The target is a fibronectin type III domain-containing protein from Bacillus, possibly a single domain of it. Its site spans strands and loops that mix charged and aromatic side chains.

Target sequence: MKSKAVEFVTPPKAPENFQYQDLKNKSVKLTWDTVSGAQKYRVYRFSVKIAEVSNPSWSTTYLTPGTAYNFFVTAVGEGGESKQSNWIYFTAPKE

Starting antibody Fv: VH: QVQLQQSDAELVKPGASVKISCKASGYTSTHYAIHWVKQKPEQGLEWIGYISLEFGDTKYNEKFKGKATLTADKSSSTAYMQLNSLTSEDSAVYFCKMDELDYWGQGTTLTVSS VL: DIVMTQSQKFMSTSLGNRVSVTCKASQNINKFLAWFQQKPGQSPKTLIYSASNRHSGVPDRFTGSGSGTDFTLTINNVQSEDLAEYFCQQMLNAPYTFGGGTKLEIK

The predicted pose of the binder on its target:
């Protein structure tokens, strides 16, 4: 006997408009658009998860001056983790 | 200055387990990951996995799932890799590497002999 | 898995020359590529990250270039201390795979 079609919960869409602002030698603020269905967001630096946050932003004071960074974020919802956002790149000023 | 100090070389018998350590010094943040890399002569370098020091989250090369287990002690800035069910194929030099500053440990030689 | 290919296993040169070590990815990896130097009996050292950014303390005679699938590490004015093996690694998607290495010999 065949059952009715099973509804599947899908992952949220990838975050959009991922950007940085207020970049200083040791600090930066990252922001992105809210994603429908997201329960939290994961922040990845050099492809490693370094934070989980509930709001579509993340800030740090732990940048290394002079270092070039890359980041992406994902959204996590009932259906799992989204694909990656756009990648962002910046170099922390030395001073 | 940042240094990654690995534990000493190991000589072990097949079937045993070993736990290799990698201690970071000279860096006060825990917002980084430690990657583990295997190097055999003539076979090059293989990425094993990473562990985020802040969160303890791991990611593994599928080839090493079940072989390697990565852990960390945030308070001592030390990452660990346990290798299980050792065979001669596990004989290699194992390196740790910090992702944030791209520094490498000195390597730990593992010799598995019958 | 993304395969990283360094087609030249050995290269030989003279002091002062310019050499180029190449690395090809099996798929587009954007600029998510690093270059490492490993001298005999030592651990690797990072030379270049994000395809073209020199790591702290690396001489400016080392330059990285390329994006997508084709990458080059260029060593200008080769010095005796550049005797080493050079590896590339992609950092886009796990497993973060390495190239097979290129050994540079200086006659």
């Amino acid at each position: 006997m065949k059952s009715k079609a099973v509804e599947f919960v899908t992952p949220p869409k990838a975050p959009e408009n991922f950007q940085y602002q207020d970049l200083k030698n040791k600090s930066v603020k990252l922001t992105w658009d809210t994603v429908s269905g997201a329960q939290k967001y994961r922040v990845y630096r050099f492809s490693v998860k370094i934070a989980e946050v509930s709001n579509p932003s993340w800030s740090t004071t732990y940048l290394t001056p002079g270092t070039a960074y890359n980041f992406f974020v994902t959204a996590v919802g009932e259906g799992g983790e989204s694909k990656q956002s756009n990648w962002i790149y910046f170099t922390a000023p030395k001073e | 200055q940042v240094q990654l100090q690995q534990s000493d070389a190991e000589l072990v018998k097949p079937g045993a387990s070993v736990k290799i350590s990698c201690k970071a010094s000279g860096y006060t943040s825990t917002h980084y990951a430690i990657h583990w890399v295997k190097q055999k002569p003539e076979q090059g370098l293989e990425w094993i996995g990473y562990i985020s020091l802040e969160f303890g989250d791991t990611k593994y090369n599928e080839k090493f799932k079940g072989k390697a287990t990565l852990t960390a002690d945030k308070s001592s800035s030390t990452a660990y890799m346990q290798l299980n069910s050792l065979t001669s194929e596990d004989s290699a030099v194992y390196f740790c590497k910090m992702d944030e500053l791209d520094y490498w440990g000195q390597g730990t030689t593992l010799t598995v002999s019958s | 898995d993304i395969v990283m290919t360094q087609s030249q296993k050995f290269m030989s040169t003279s002091l002062g020359n310019r050499v180029s070590v190449t690395c090809k990815a099996s798929q587009n990896i954007n600029k998510f590529l690093a270059w490492f130097q490993q001298k005999p009996g030592q651990s690797p050292k990072t030379l270049i990250y994000s395809a073209s950014n020199r790591h702290s303390g690396v001489p400016d005679r080392f330059t990285g270039s390329g994006s997508g699938t084709d990458f080059t590490l260029t060593i200008n004015n080769v010095q005796s201390e550049d005797l080493a093996e050079y590896f590339c690694q992609q950092m886009l998607n796990a497993p973060y795979t390495f190239g097979g290495g290129t050994k540079l010999e200086i006659k």

H: and L: mark the binder's heavy and light chains, and target residues have no prefix. Numbering is sequential along each chain, not by an antibody scheme. Every structure and outcome here is a computed prediction, not a measurement. Each candidate is made from, and compared with, the best design so far, called the parent.

## Candidate 1

H:Y32 grazes R45, and L:N30 grazes Y89. What do H:Y32D and L:N30R do?

Result: Predicted affinity rises, and both swaps are kept. The binder shifts, L:R30 packs against Y89, and H:D32 only brushes R45. Arginine may suit the aromatic ring, and aspartate the nearby positive charge, but neither swap is tested alone.

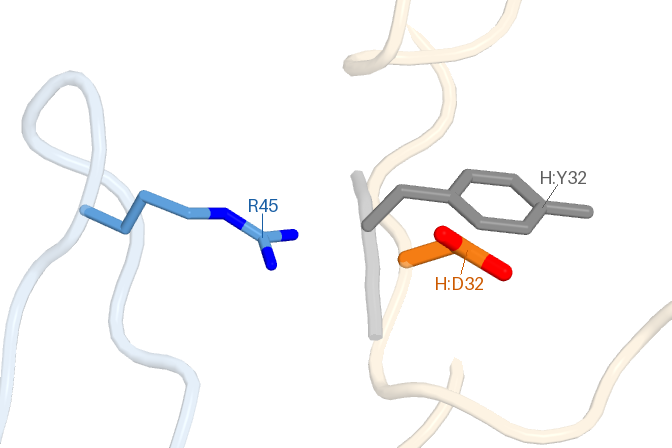
H:Y32D near R45, with the old side chain gray, the new one orange and target residues blue. Throughout, dashed lines are the polar contacts of just the one model drawn; the text counts only contacts that most of the models share.

## Candidate 2

H:F55 lies across K49, I50, A51 and E52, while framework residue L:Y49 rests on T67. How do H:F55L and L:Y49I fare?

Result: The pair is predicted to be harmless, and the parent stays. Leucine keeps K49 and I50, while isoleucine skims T67. Smaller hydrophobic side chains apparently suffice.

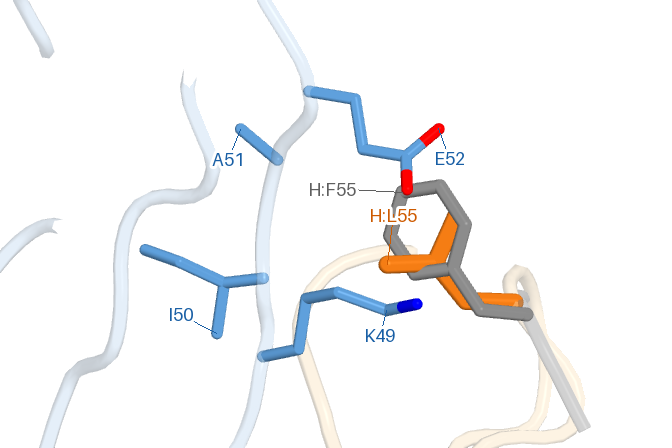
H:F55L beside K49, I50, A51 and E52.

## Candidate 3

H:D57 forms a salt bridge with K49, and L:N93 brushes S47 and W87. What follows from H:D57G and L:N93P?

Result: Predicted affinity falls sharply, and no reliable pose emerges. Glycine cannot pair with the lysine, and proline may distort CDR-L3.

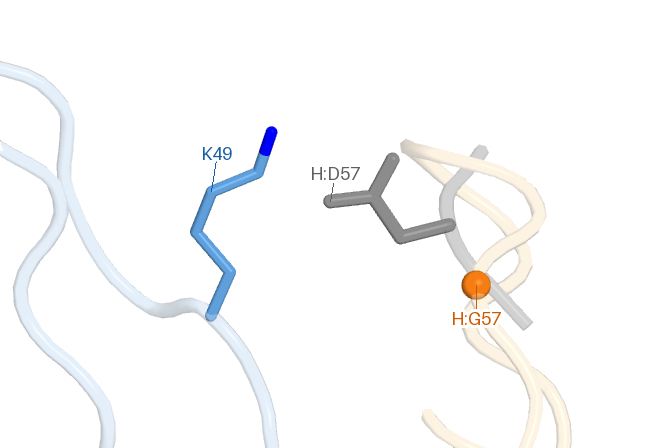
H:D57G beside K49.

## Candidate 4

H:S52 lightly touches K49, and L:R30 leans on Y89. What happens with H:S52A and L:R30N?

Result: This is a far poorer predicted binder, with no dependable placement. Losing either the arginine's packing or the serine's hydroxyl could be responsible.

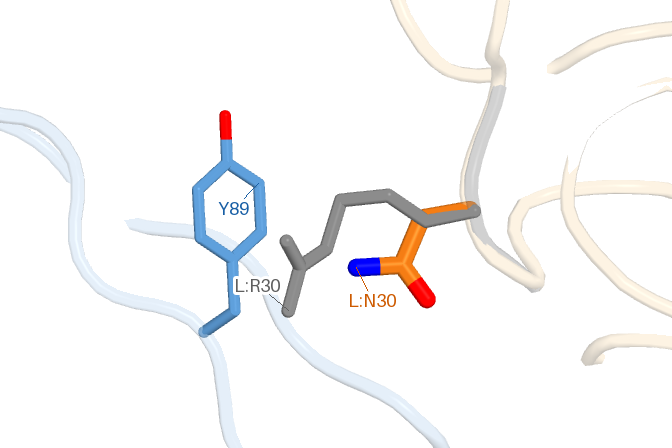
L:R30N near Y89, overlaid on the parent's pose.

## Candidate 5

L:Y96 hydrogen-bonds to the F46 backbone. What does removing its hydroxyl through L:Y96F do?

Result: The swap is predicted to be helpful and is carried forward. Phenylalanine only grazes F46 and S47, and H:D99 loses a salt bridge with R45. These contacts do not explain the gain, though a ring without a hydroxyl may be easier to bury.

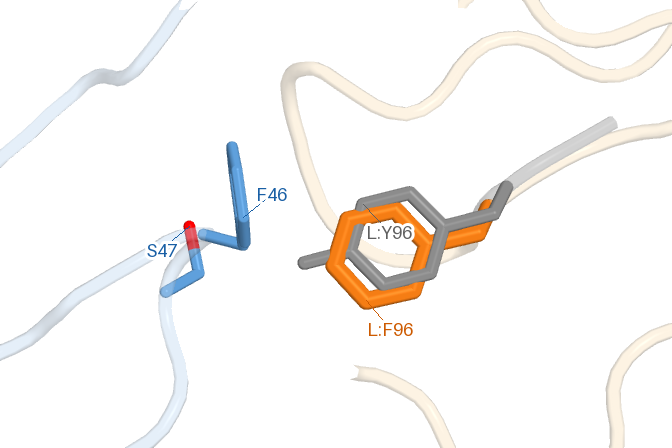
L:Y96F beside F46 and S47.

## Candidate 6

In this parent, H:D32 forms a salt bridge with R45, and L:R30 meets Y89. How do H:D32F and L:R30E compare?

Result: The candidate is far inferior by the score. In a shifted pose, phenylalanine skims R45 and glutamate lies against W87. Losing the charge pair, the Y89 contact or both is the likely cost.

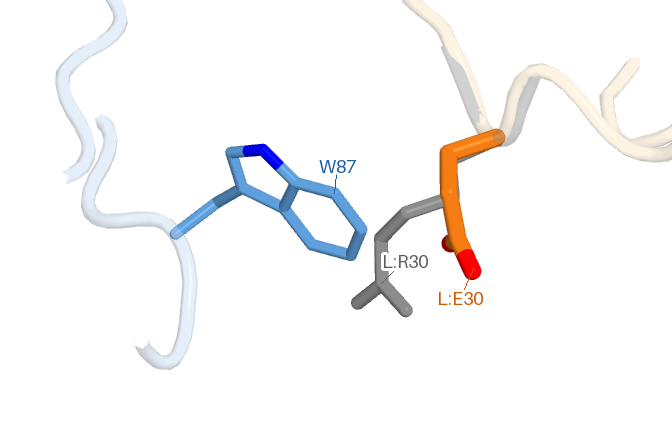
L:R30E near W87, with the parent overlaid on the new pose.

## Candidate 7

H:Y50 hydrogen-bonds to the S47 backbone and packs against V48, while H:S52 grazes K49. What comes of H:Y50L and H:S52Y?

Result: Predicted affinity falls steeply. Leucine keeps V48 without the hydrogen bond, and the new tyrosine reaches I50. The binder moves and H:F55 leaves K49 and A51, perhaps because CDR-H2 cannot accommodate the relocated bulk.

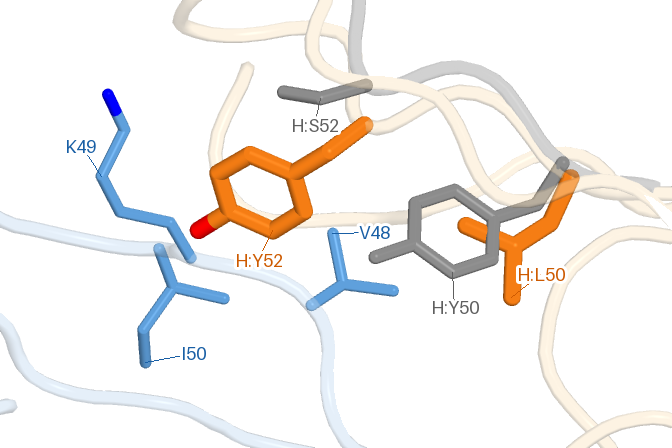
H:Y50L and H:S52Y near V48, K49 and I50, with the parent overlaid on the new pose.

## Candidate 8

H:D57 pairs with K49, L:S50 hydrogen-bonds to the A68 backbone, and L:L92 brushes S47, N70, W87 and Y89. What do H:D57S, L:S50N and L:L92I yield?

Result: They yield a poorer predicted binder. Asparagine adds a hydrogen bond to N70, while isoleucine meets W87 and bonds to S47 through its backbone. The lost K49 salt bridge and a shifted pose may outweigh these additions.

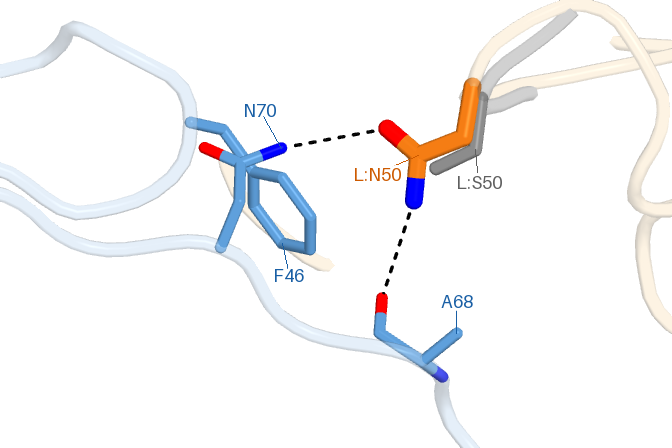
L:S50N near F46, A68 and N70, with the parent overlaid on the new pose.

## Candidate 9

L:F32 covers F46, A68, Y69, N70 and Y89, while L:S50 bonds to A68 and L:L92 skims the W87 area. How do L:F32Q, L:S50F and L:L92I fare?

Result: Predicted affinity falls. Glutamine hydrogen-bonds to N70 and Y89, L:F50 takes over much of the old ring's patch, and isoleucine meets W87. The pose shifts and heavy-chain contacts rearrange, suggesting that the relocated ring is an imperfect substitute.

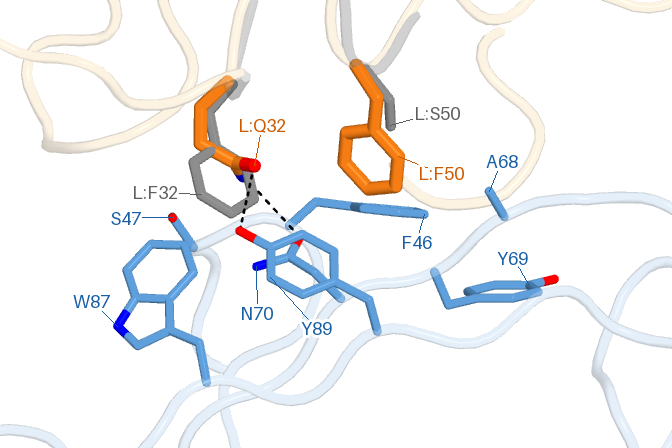
L:F32Q and L:S50F near F46, N70 and Y89, with the parent overlaid on the new pose.

## Candidate 10

H:D57 bridges to K49, and L:R30 rests on Y89. What is the effect of H:D57G with L:R30K?

Result: The pair is predicted to be very harmful, leaving the pose uncertain. Lysine preserves the positive charge, so the missing aspartate is again a suspect, though arginine's shape may also matter.

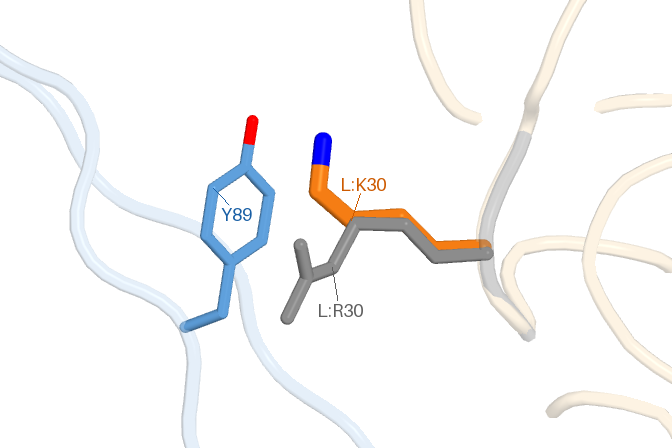
L:R30K near Y89, overlaid on the parent's pose.

## Candidate 11

L:R30 contacts Y89, and L:Y49 contacts T67. Where do L:R30Y and L:Y49A lead?

Result: The candidate is a much poorer predicted binder. Neither new residue holds a stable contact. Alanine is probably too short, and tyrosine may not reproduce arginine's flexible reach.

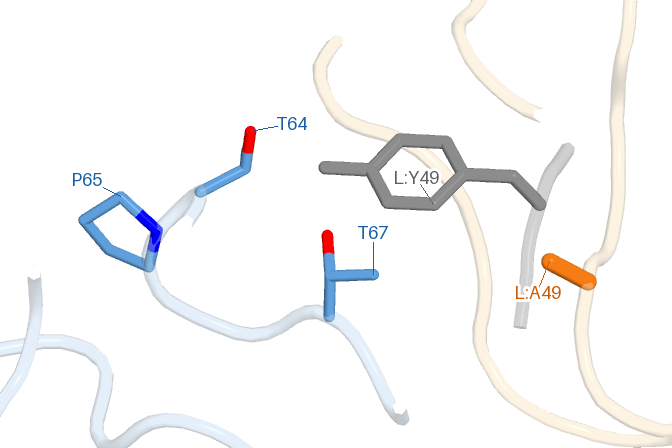
L:Y49A near T64, P65 and T67.

## Candidate 12

H:S52 brushes K49, and L:S50 bonds to the A68 backbone. What about H:S52D with L:S50N?

Result: Predicted affinity falls greatly, and the binder cannot be placed reliably. Aspartate near lysine looks attractive, but it might repel H:D57. No contacts are available to settle the cause.

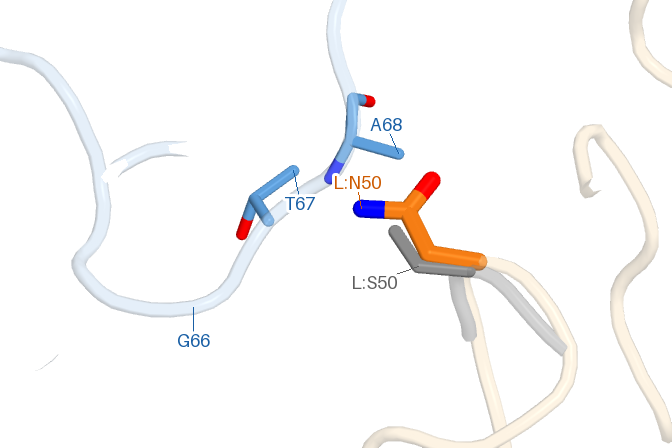
L:S50N near G66, T67 and A68, overlaid on the parent's pose.

## Candidate 13

H:Y50, L:S50 and L:N53 hydrogen-bond to the backbones of S47, A68 and G66, respectively. What do H:Y50Q, L:S50M and L:N53L change?

Result: This candidate is greatly inferior by the score and lacks a trustworthy pose. Methionine and leucine side chains cannot donate hydrogen bonds, and glutamine lacks the ring that meets V48, so several anchors probably go together.

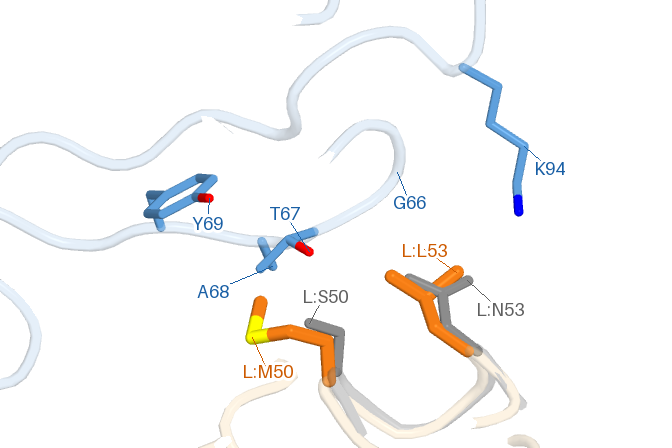
L:S50M and L:N53L near G66, A68 and K94, overlaid on the parent's pose.

## Candidate 14

L:R30 meets Y89, L:F32 covers the patch around N70, and L:N53 bonds to G66. How do L:R30D, L:F32S and L:N53T perform?

Result: Together they are predicted to be severely harmful, and no clear pose appears. Reversing a charge and removing a ring plausibly undo CDR-L1's packing, while threonine may miss G66.

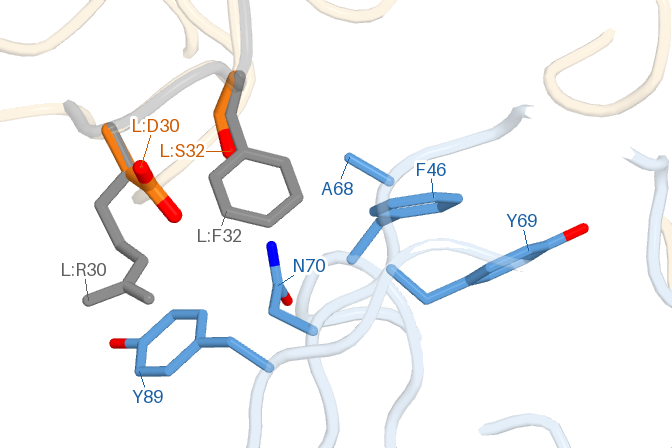
L:F32S and L:R30D near F46, N70 and Y89, overlaid on the parent's pose.

## Candidate 15

H:E100, in CDR-H3, forms a salt bridge with R45. What happens when H:E100Q removes its charge?

Result: Predicted affinity is about unchanged, and the parent stays. Glutamine hydrogen-bonds to R45 and packs against F46, so this position's charge seems dispensable.

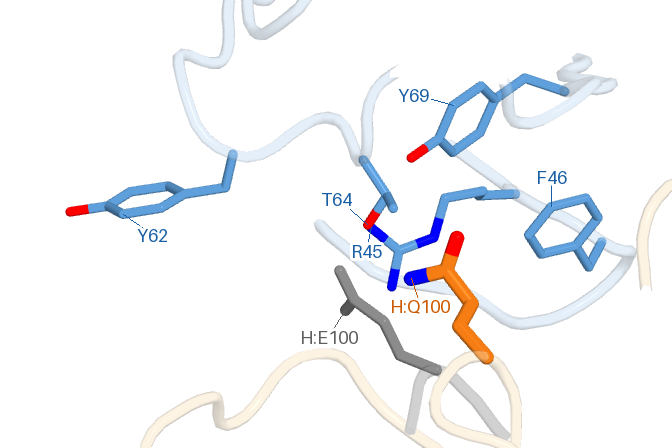
H:E100Q among R45, F46, Y62, T64 and Y69.

## Candidate 16

H:F55 spans K49 through E52, and L:R30 lies against Y89. What follows from H:F55Y and L:R30F?

Result: This is a far poorer predicted binder. Tyrosine only skims I50 and A51, and L:F30 meets W87 instead of Y89. An awkward hydroxyl or the lost arginine could account for it.

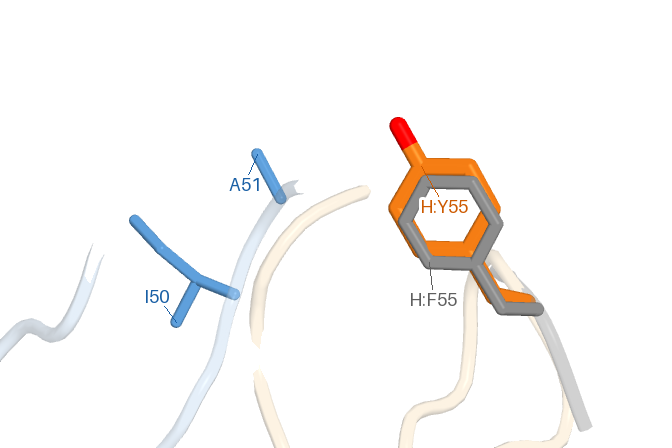
H:F55Y near I50 and A51, with the parent overlaid on the new pose.

## Candidate 17

L:N93 grazes S47 and W87, while L:A94 has no lasting contact. What do L:N93Y and L:A94P bring?

Result: The candidate is superior by the score and becomes the parent. Tyrosine packs against W87, while proline and H:Y50 both pack against S47. Aromatic contact and a stiffer CDR-L3 may each contribute.

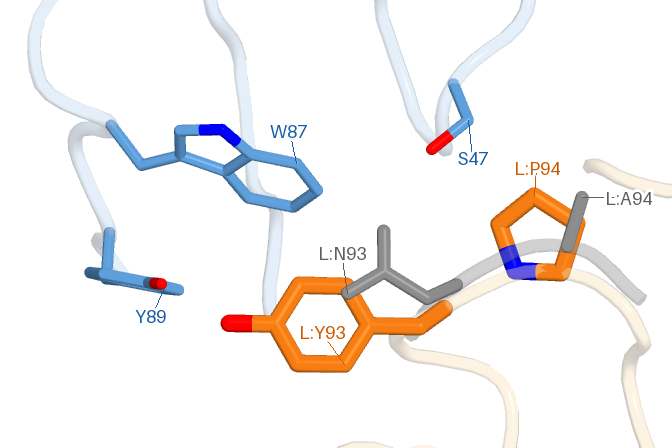
L:N93Y and L:A94P near S47, W87 and Y89.

## Candidate 18

H:E100 pairs with R45, H:L101 brushes T64, and L:M91 brushes N70. How do H:E100Y, H:L101W and L:M91I fare?

Result: Predicted affinity rises, and all three swaps are kept. Each new side chain packs against F46. Elsewhere, H:T30 gains Y62 and H:D32 gains V48 and I50, while H:H31 leaves I50. Burying F46 probably repays the lost salt bridge, though no single swap can take the credit.

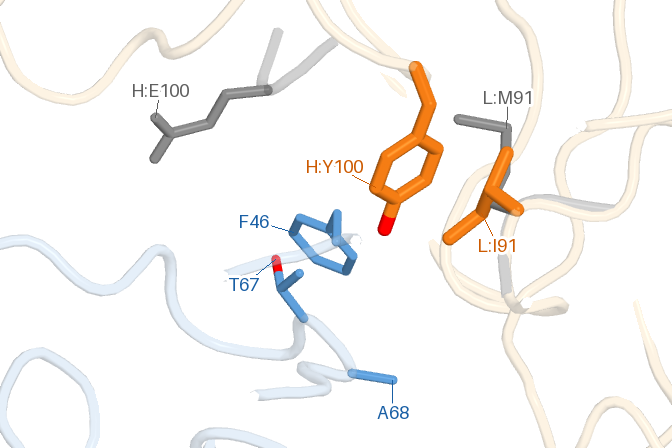
H:E100Y and L:M91I near F46, T67 and A68, with the parent overlaid on the new pose.

## What the target wants

Candidate 18 is the best design overall and a far better predicted binder than the start. It also carries the swaps from candidates 1, 5 and 17.

Final sequence: VH: QVQLQQSDAELVKPGASVKISCKASGYTSTHDAIHWVKQKPEQGLEWIGYISLEFGDTKYNEKFKGKATLTADKSSSTAYMQLNSLTSEDSAVYFCKMDYWDYWGQGTTLTVSS VL: DIVMTQSQKFMSTSLGNRVSVTCKASQNIRKFLAWFQQKPGQSPKTLIYSASNRHSGVPDRFTGSGSGTDFTLTINNVQSEDLAEYFCQQILYPPFTFGGGTKLEIK

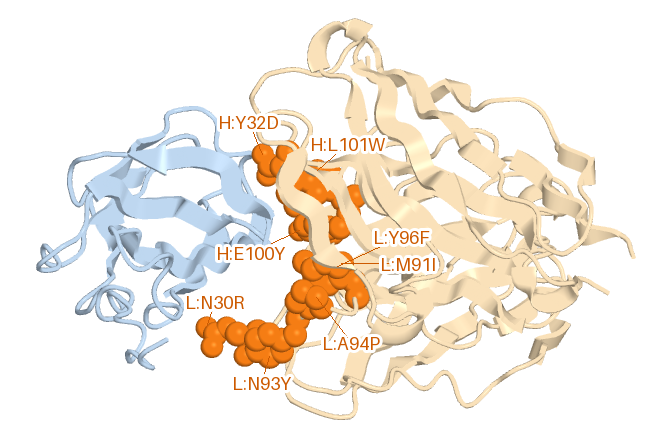
The final complex, with the target pale blue, the binder pale orange and side chains changed from the start as orange spheres.

The predictions favor surrounding F46 with aromatic and hydrophobic side chains: H:Y100, H:W101, L:I91 and L:F32. Nearby, they favor L:R30 against Y89, L:Y93 against W87, L:P94 against S47, and L:F96 over tyrosine. Along R45 to E52, they favor the acids H:D32 and H:D57 opposite R45 and K49, with nonpolar packing from H:F55. Hydrogen-bonding side chains at H:Y50, L:S50 and L:N53 hold the target's backbone.

The predictions disfavor replacing L:R30, H:D57 or the small H:S52, removing the rings of H:Y50 or L:F32, and enlarging L:S50. Each of these warnings rests on combined swaps, so the blame on any one position remains an inference.